The target is a bacterial anti-sigma factor.

Target sequence: MTTTLNHTSTPIPADDRYWIPLGEGVWAMPLRFDGTERTLRLKVLPGTVVGRHKHEGFVHALNISGKRQLGSGEIAGPGDYIFEPVGNEDSWACVGDEPCIIHIVMSGRLTYVDQQGNEIDYTDTPKLRDQYLAFCKERNLTPIALGSAAAAA

Starting minibinder sequence: EKKQIRALKAIKRFVNSLIKSGYPNEAQIRYLLNKIKRILSDKNLSPSLRREFKKLYEIVKKMLKAQ

Backbone model:
Amino acid sequence: MTTTLNHTSTPIPADDRYWIPLGEGVWAMPLRFDGTERTLRLKVLPGTVVGRHKHEGFVHALNISGKRQLGSGEIAGPGDYIFEPVGNEDSWACVGDEPCIIHIVMSGRLTYVDQQGNEIDYTDTPKLRDQYLAFCKERNLTPIALGSAAAAA
Amino acid sequence: EKKQIRALKAIKRFVNSLIKSGYPNEAQIRYLLNKIKRILSDKNLSPSLRREFKKLYEIVKKMLKAQ
Repeated sequence: MTTTLNHTSTPIPADDRYWIPLGEGVWAMPLRFDGTERTLRLKVLPGTVVGRHKHEGFVHALNISGKRQLGSGEIAGPGDYIFEPVGNEDSWACVGDEPCIIHIVMSGRLTYVDQQGNEIDYTDTPKLRDQYLAFCKERNLTPIALGSAAAAA
Repeated sequence: EKKQIRALKAIKRFVNSLIKSGYPNEAQIRYLLNKIKRILSDKNLSPSLRREFKKLYEIVKKMLKAQ
């Protein structure tokens, strides 16, 4: 199984077979891997909390459907756009009755932290790509050629 | 009633997530309190569901006091 370069404008279909589990009530559908950058859709079930985390890279997020409450208490709904600058820290939750579907372009390391700010887990582009490939192998799915990954320096 | 059962599942998930975090965000706690309060105001809520939502309300209320 080989990586191919993601240098064409070939459409990547939103195929429900490629929702990979990231934890209870959370799935990702990877759409692009490019160095430290990744494009994905996130699916989060009602009542699921995405715990306190810090971004070492940028995040561009489009809320496709459902609603999520940001740490400020503000609610993002369908069509809303959120930009998170480098260093942003937040925790958010899927609220309302429908799953939250979010389209995300992001880069770099995302670190989950405890109350004291200590790292308890992380994800980044290589880790997500490894999870994606492992998922495809487990399910006898042909991986879509989504590109290659690198860890931040 | 099916909508209320779905809400119960979501609220249970939310409460469990906050318990596991050990450091729940106050906005999340207040959202839950308000959501459960609105559900409990429904006069058509069955006694068994009312009991379940009251239990969850008291748990979340304790989280707010611990802030």

All structures and effects on binding described here are predicted by computation, and none comes from an experiment.

## Candidate 1: R6K

R6, in the binder's first helix, has no lasting contact with the target. For binding, R6K is predicted to be inconsequential, and the starting design remains the current lead. K6 is equally unengaged, so the exchange of one long, positive side chain for another probably goes unnoticed at the interface.

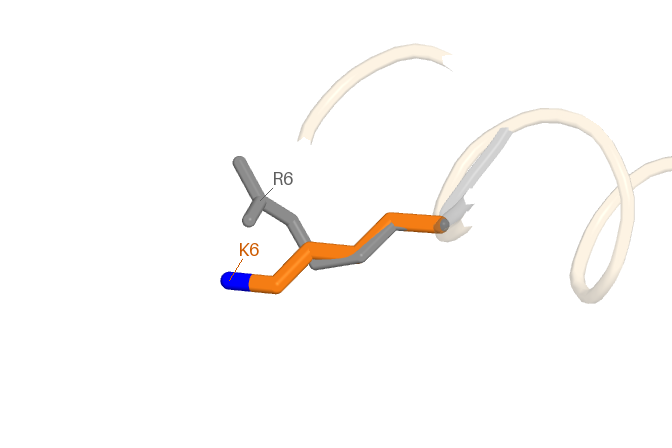
R6K is shown with no target residue near enough to draw; in the close-ups, old side chains are gray, new ones orange and target residues blue. Here and below, any dashes link polar atoms that lie close in one sampled model; the text follows the consensus of the predictions, so the two can differ.

## Candidate 2: F14Q

F14, also in the first helix, rests against target G47, V49 and A93, and its backbone hydrogen-bonds to that of G47. With F14Q, predicted binding is sharply down. The variant has no reliable placement on the target, so its contacts cannot be read. A polar amide is probably a poor cover for this nonpolar patch, since burial costs it hydrogen bonds to water.

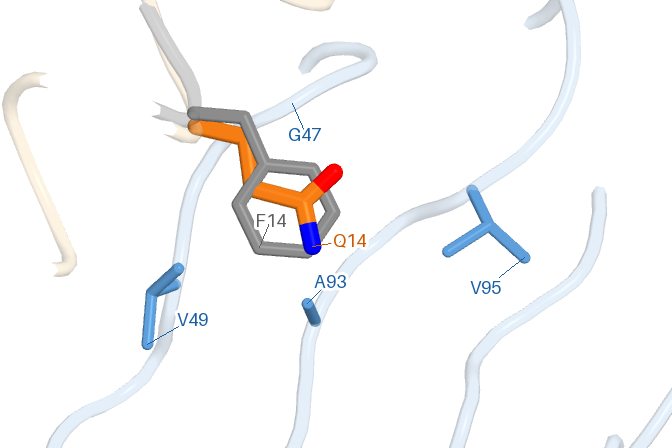
F14Q is shown with target G47, V49, A93 and V95.

## Candidate 3: S17E

About a helical turn further on, the binder's small S17 touches target V49. The S17E variant is predicted to bind less tightly than the current lead. E17 still meets V49, while binder R13 gains a salt bridge to target E24 and leaves target L45. A carboxylate may be uncomfortable beside a valine and near the acidic E24, and the new ion pair does not appear to compensate.

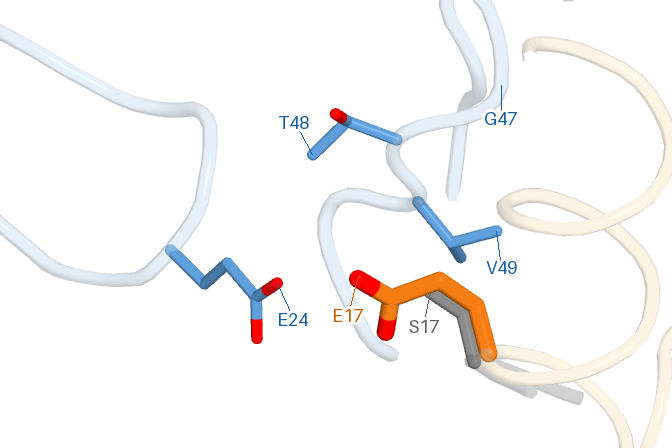
S17E is shown with target E24, G47, T48 and V49.

## Candidate 4: Y31K

Y31, in the binder's second helix, lies against target Q69 and V95 and hydrogen-bonds to the backbone of G96. After Y31K, the modelled interface is plausibly much less stable. No dependable bound arrangement emerges. Tyrosine offers a flat surface for packing with a hydroxyl at its tip, a combination that a flexible, charged lysine is unlikely to reproduce.

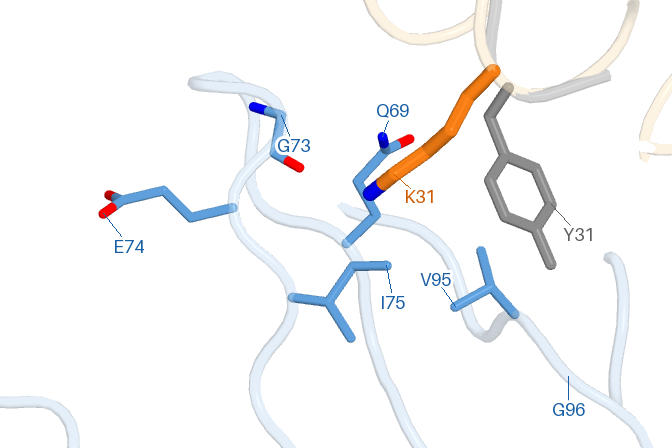
Y31K, laid onto the earlier design's pose, is shown with target Q69, G73, E74, I75, V95 and G96.

## Candidate 5: K3Y/Q28S

K3, near the start of the binder's first helix, only grazes target D97, while Q28 in the second helix hydrogen-bonds to target S91. There is reason to expect that K3Y/Q28S makes binding much weaker.

Y3 finds no steady partner, and S28 merely brushes target Q69 and A93. Binder F14, S17 and L18 gain contacts, but binder R13 leaves target T48, and binder N25 loses its hydrogen bond to the target G71 backbone. Serine may be too short to reach S91, although the two mutations cannot be judged apart.

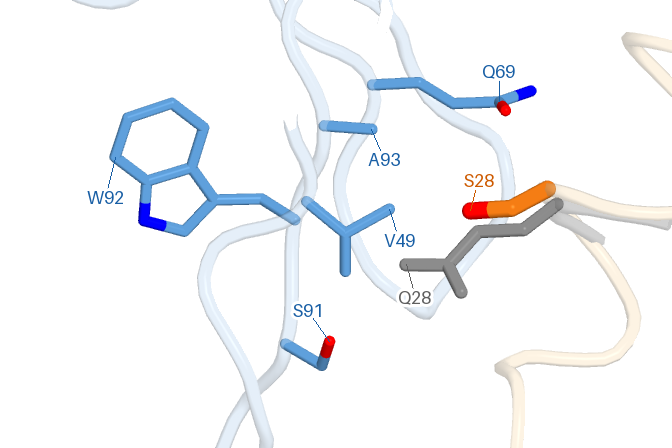
Q28S is shown with target V49, Q69, S91, W92 and A93.

## Candidate 6: A27N

A27, in the binder's second helix, makes only glancing contact with target Q69, G71, S72 and G73. For binding, A27N is predicted to be beneficial, and this candidate becomes the current lead.

N27 hydrogen-bonds to the backbone of target G71 and S72 and settles against G73, while binder Y31 picks up contact with target I75. Glycines leave the main chain accessible, and the short amide of asparagine seems well placed to pair with polar groups that alanine cannot use.

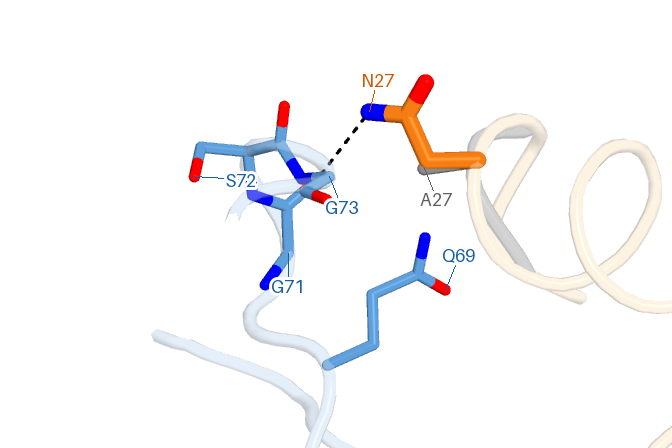
A27N is shown with target Q69, G71, S72 and G73.

## Candidate 7: S17N/N27K

In the current lead, S17 touches target V49 and also hydrogen-bonds to the G47 backbone, while N27 engages the target from G71 to G73. With S17N/N27K, predicted binding is down.

N17 preserves the contacts of serine. K27 keeps those with target S72 and G73 but lacks the hydrogen bond to G71. That loss, along with the greater flexibility of lysine, is a possible cause, though a cost from N17 cannot be excluded.

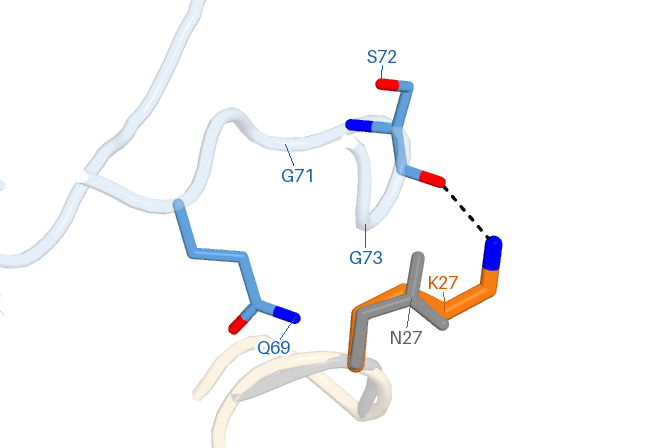
N27K is shown with target Q69, G71, S72 and G73.

## Candidate 8: R13H/K20N

Both positions belong to the binder's first helix. R13 lies along target L45, G47 and T48 and hydrogen-bonds to the P46 backbone, and K20 forms a salt bridge with target E24. The R13H/K20N variant is predicted to bind far less tightly than the current lead.

H13 touches target E24, G47 and T48 and hydrogen-bonds to T48, but no longer engages L45 or P46. N20 has no persistent contact, while binder L18 moves against target V49. Both replacements are shorter and largely uncharged, so lost reach and lost attraction to E24 may each contribute.

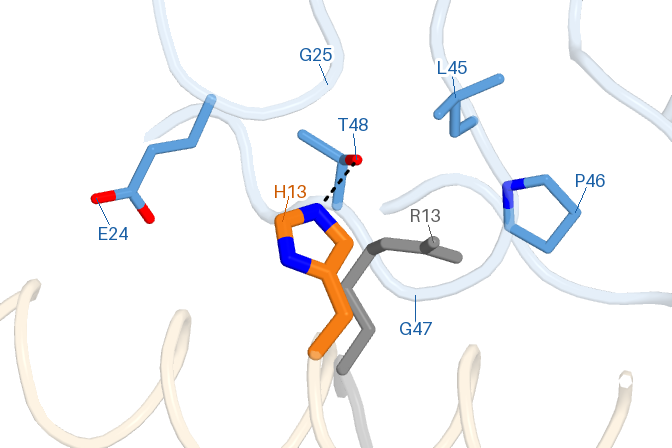
R13H is shown with target E24, G25, L45, P46, G47 and T48.

## Candidate 9: R13H

Here R13, with its contacts from target L45 to T48, is replaced while binder K20 stays. After R13H alone, the modelled interface is plausibly less stable than that of the current lead.

H13 again favors target E24, G47 and T48, and binder L18 again meets V49. Binder A10 loses contact with target P46, and binder F14 loses its backbone hydrogen bond to G47, suggesting that arginine helps seat the whole helix. The penalty is milder than with R13H/K20N, which implies that K20 makes a contribution of its own.

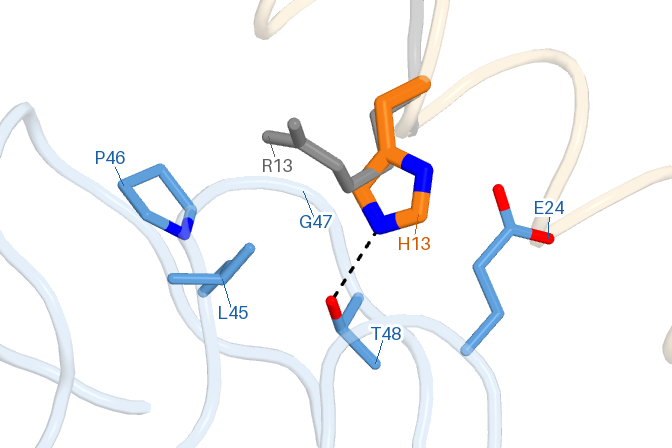
R13H is shown with target E24, L45, P46, G47 and T48.

## Candidate 10: R13E

This mutation reverses the charge of binder R13, the residue that runs along target L45, G47 and T48 and bonds to the P46 backbone. There is reason to expect that R13E makes binding much weaker.

E13 only skims target P46 and G47. Glutamate is shorter than arginine, cannot donate a hydrogen bond to a backbone carbonyl, and may be repelled by target E24. Together with the histidine result, this points to a need for a long, positive hydrogen-bond donor.

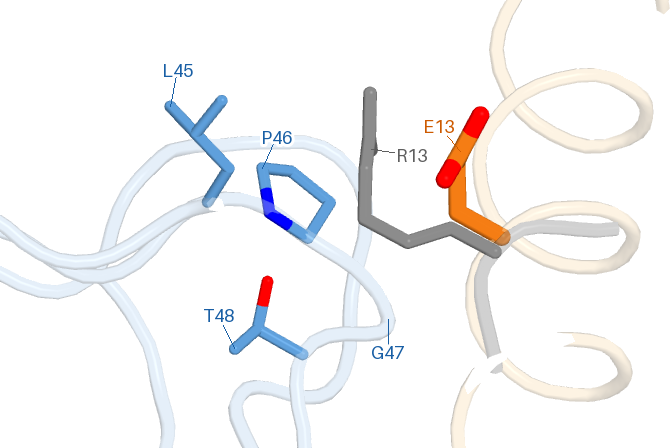
R13E is shown with target L45, P46, G47 and T48.

## Candidate 11: K20R

Binder K20 pairs with target E24 through a salt bridge. For binding, K20R is predicted to make little difference, and the current lead keeps its lysine. R20 forms the same bridge, so a positive charge with enough reach probably matters more than the shape of the group carrying it.

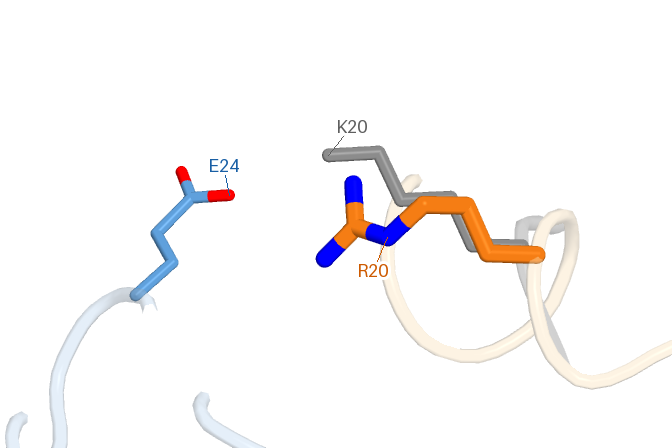
K20R is shown with target E24.

## Candidate 12: L18I/Y23F

L18, in the binder's first helix, is in slight contact with target V49. Y23, in the loop that follows, rests on target R52, D114 and Q115 and hydrogen-bonds to the V113 backbone. With L18I/Y23F, predicted binding is down.

I18 remains marginal, and F23 keeps target R52 and Q115 but loses D114 and V113. The missing hydroxyl is a reasonable explanation. However, isoleucine also suits a helix less well than leucine, and neither mutation is tested alone.

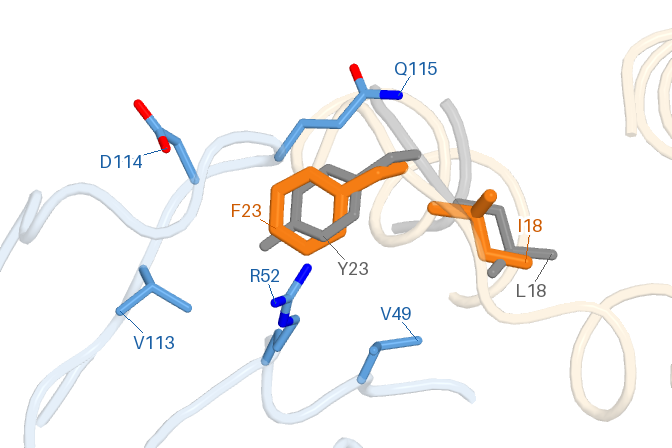
L18I/Y23F is shown with target V49, R52, V113, D114 and Q115.

## Candidate 13: F14M/S17F

In the current lead, F14 covers target G47, V49, A93 and V95 and shares a backbone hydrogen bond with G47. S17 touches V49 and bonds to the G47 backbone. The F14M/S17F variant is predicted to bind more tightly than the current lead, and takes its place.

M14 retains only the packing and backbone bond with target G47. F17 gives up serine's hydrogen bond but spreads across target E24, T48 and V49, while binder Y31 leaves target I75. The new ring may bury more surface, with a flexible methionine making room for it, but the gain can be credited only to the pair.

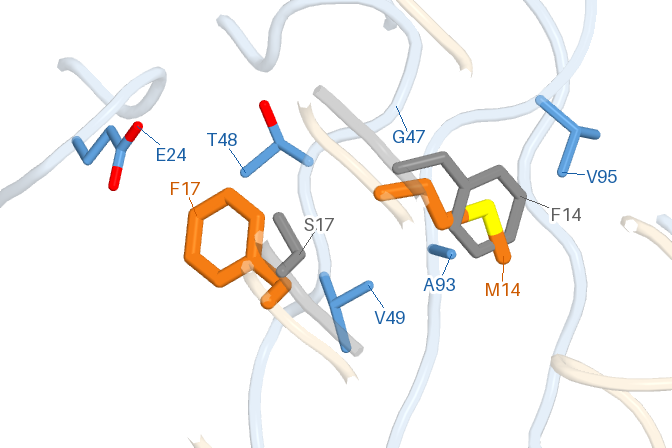
F14M/S17F is shown with target E24, G47, T48, V49, A93 and V95.

## Candidate 14: N27F/Y31Q

In the binder's second helix, N27 bonds to the backbone of target G71 and S72 and touches G73, while Y31 meets target V95 and bonds to the G96 backbone. After N27F/Y31Q, the modelled interface is plausibly far less stable.

The variant cannot be placed on the target with confidence. Phenylalanine has no side-chain group to replace asparagine's hydrogen bonds, and glutamine lacks tyrosine's ring, so either mutation or both could be responsible.

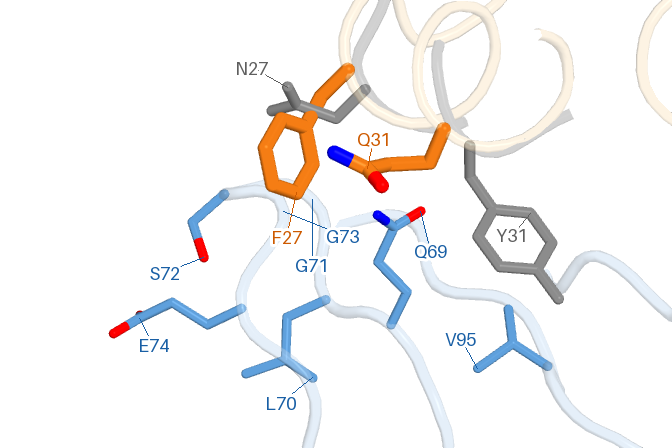
N27F/Y31Q, laid onto the earlier design's pose, is shown with target Q69, L70, G71, S72, G73, E74 and V95.

## Candidate 15: F17E/Y23T

Binder F17 lies across target E24, T48 and V49, and binder Y23 now leans on target R52 and Q115. There is reason to expect that F17E/Y23T makes binding much weaker.

The prediction yields no trustworthy complex from which to read contacts. Removing both rings probably sacrifices considerable buried surface. An acid at position 17 is also unfavorable in candidate 3, but the share due to Y23T remains unknown.

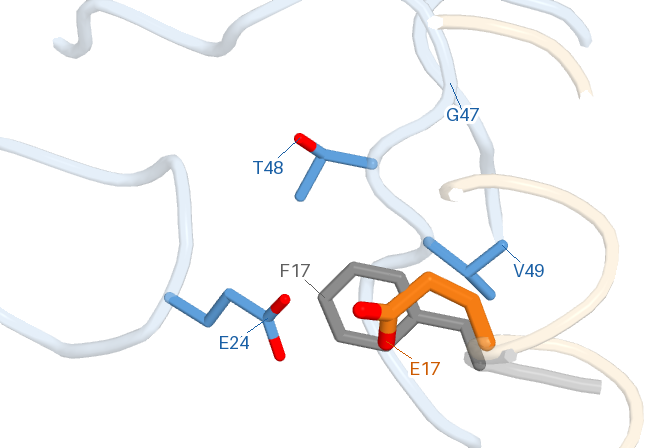
F17E, laid onto the earlier design's pose, is shown with target E24, G47, T48 and V49.

## Candidate 16: K3Y/Q28I

In the current lead, K3 forms a salt bridge with target D97, and Q28 hydrogen-bonds to target S91. For binding, K3Y/Q28I is predicted to be very harmful.

Y3 makes no lasting contact. I28 sits against target W92 and A93 without the bond to S91, and the backbone of binder G22 gains a hydrogen bond to target Q115. These additions seem not to repay the lost polar interactions. Because both Q28 variants also carry K3Y, the cost cannot be assigned to either position.

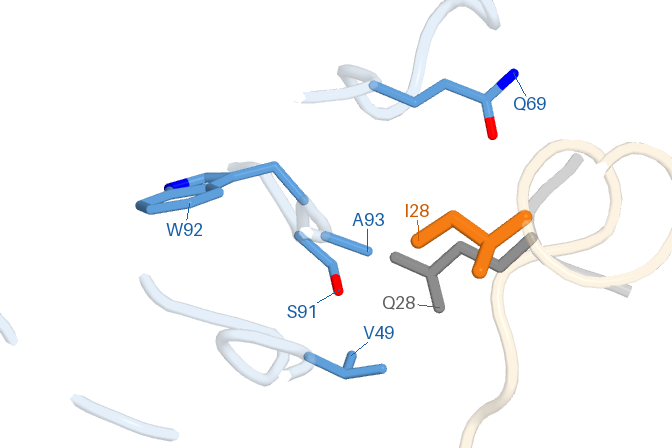
Q28I is shown with target V49, Q69, S91, W92 and A93.

## Candidate 17: F17L

This mutation puts a smaller nonpolar side chain in place of binder F17, which spans target E24, T48 and V49. With F17L, predicted binding is down.

L17 keeps target T48 and V49 but does not reach E24, and the salt bridge from binder K20 to E24 disappears. Nonpolar character alone therefore seems insufficient. The broader ring may both cover more surface and help hold E24 where lysine can meet it.

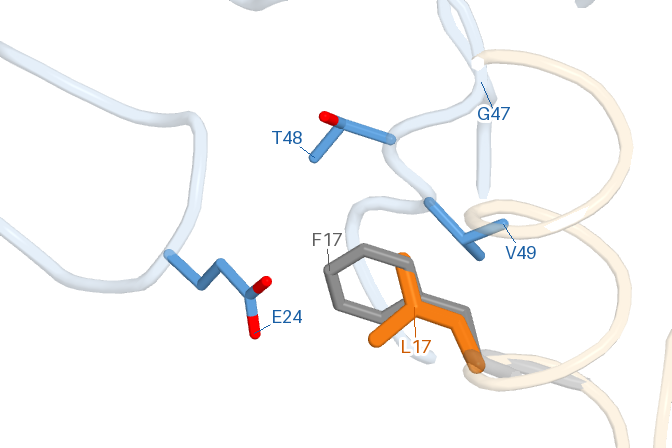
F17L is shown with target E24, G47, T48 and V49.

## What the target wants from a binder

The best design overall is candidate 13, which carries F14M/S17F/A27N. It is predicted to bind far better than the starting design, and its interface is modelled with confidence.

Final sequence: EKKQIRALKAIKRMVNFLIKSGYPNENQIRYLLNKIKRILSDKNLSPSLRREFKKLYEIVKKMLKAQ

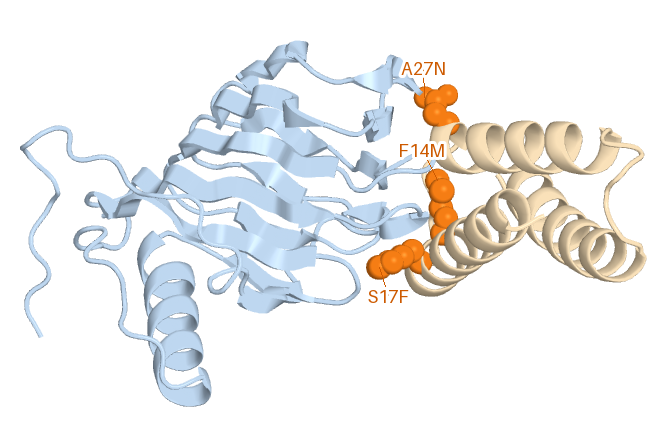
The final complex is shown with the target in pale blue, the binder in pale orange, and side chains that differ from the start as orange spheres.

Along the binder's first helix, the predictions favor close coverage of the target from L45 to V49. This calls for arginine at position 13, a nonpolar residue at 14 and an aromatic ring at 17, with M14 and F17 the best pairing tried. Position 20 does equally well with lysine or arginine facing target E24.

In the second helix, the predictions favor side chains that hydrogen-bond to the target's backbone: asparagine at 27 for G71 and S72, and tyrosine at 31 for G96, with its ring against V95. Binder K3, Y23 and Q28 are also worth keeping, for target D97, R52/Q115 and S91 respectively, although the evidence comes only from paired mutations.

The predictions argue against acids at binder positions 13 and 17, histidine at 13, glutamine at 14, leucine in place of F17 and lysine at 31. They also discourage giving up an established hydrogen bond or salt bridge merely to gain a contact elsewhere, a trade that seldom pays on this surface.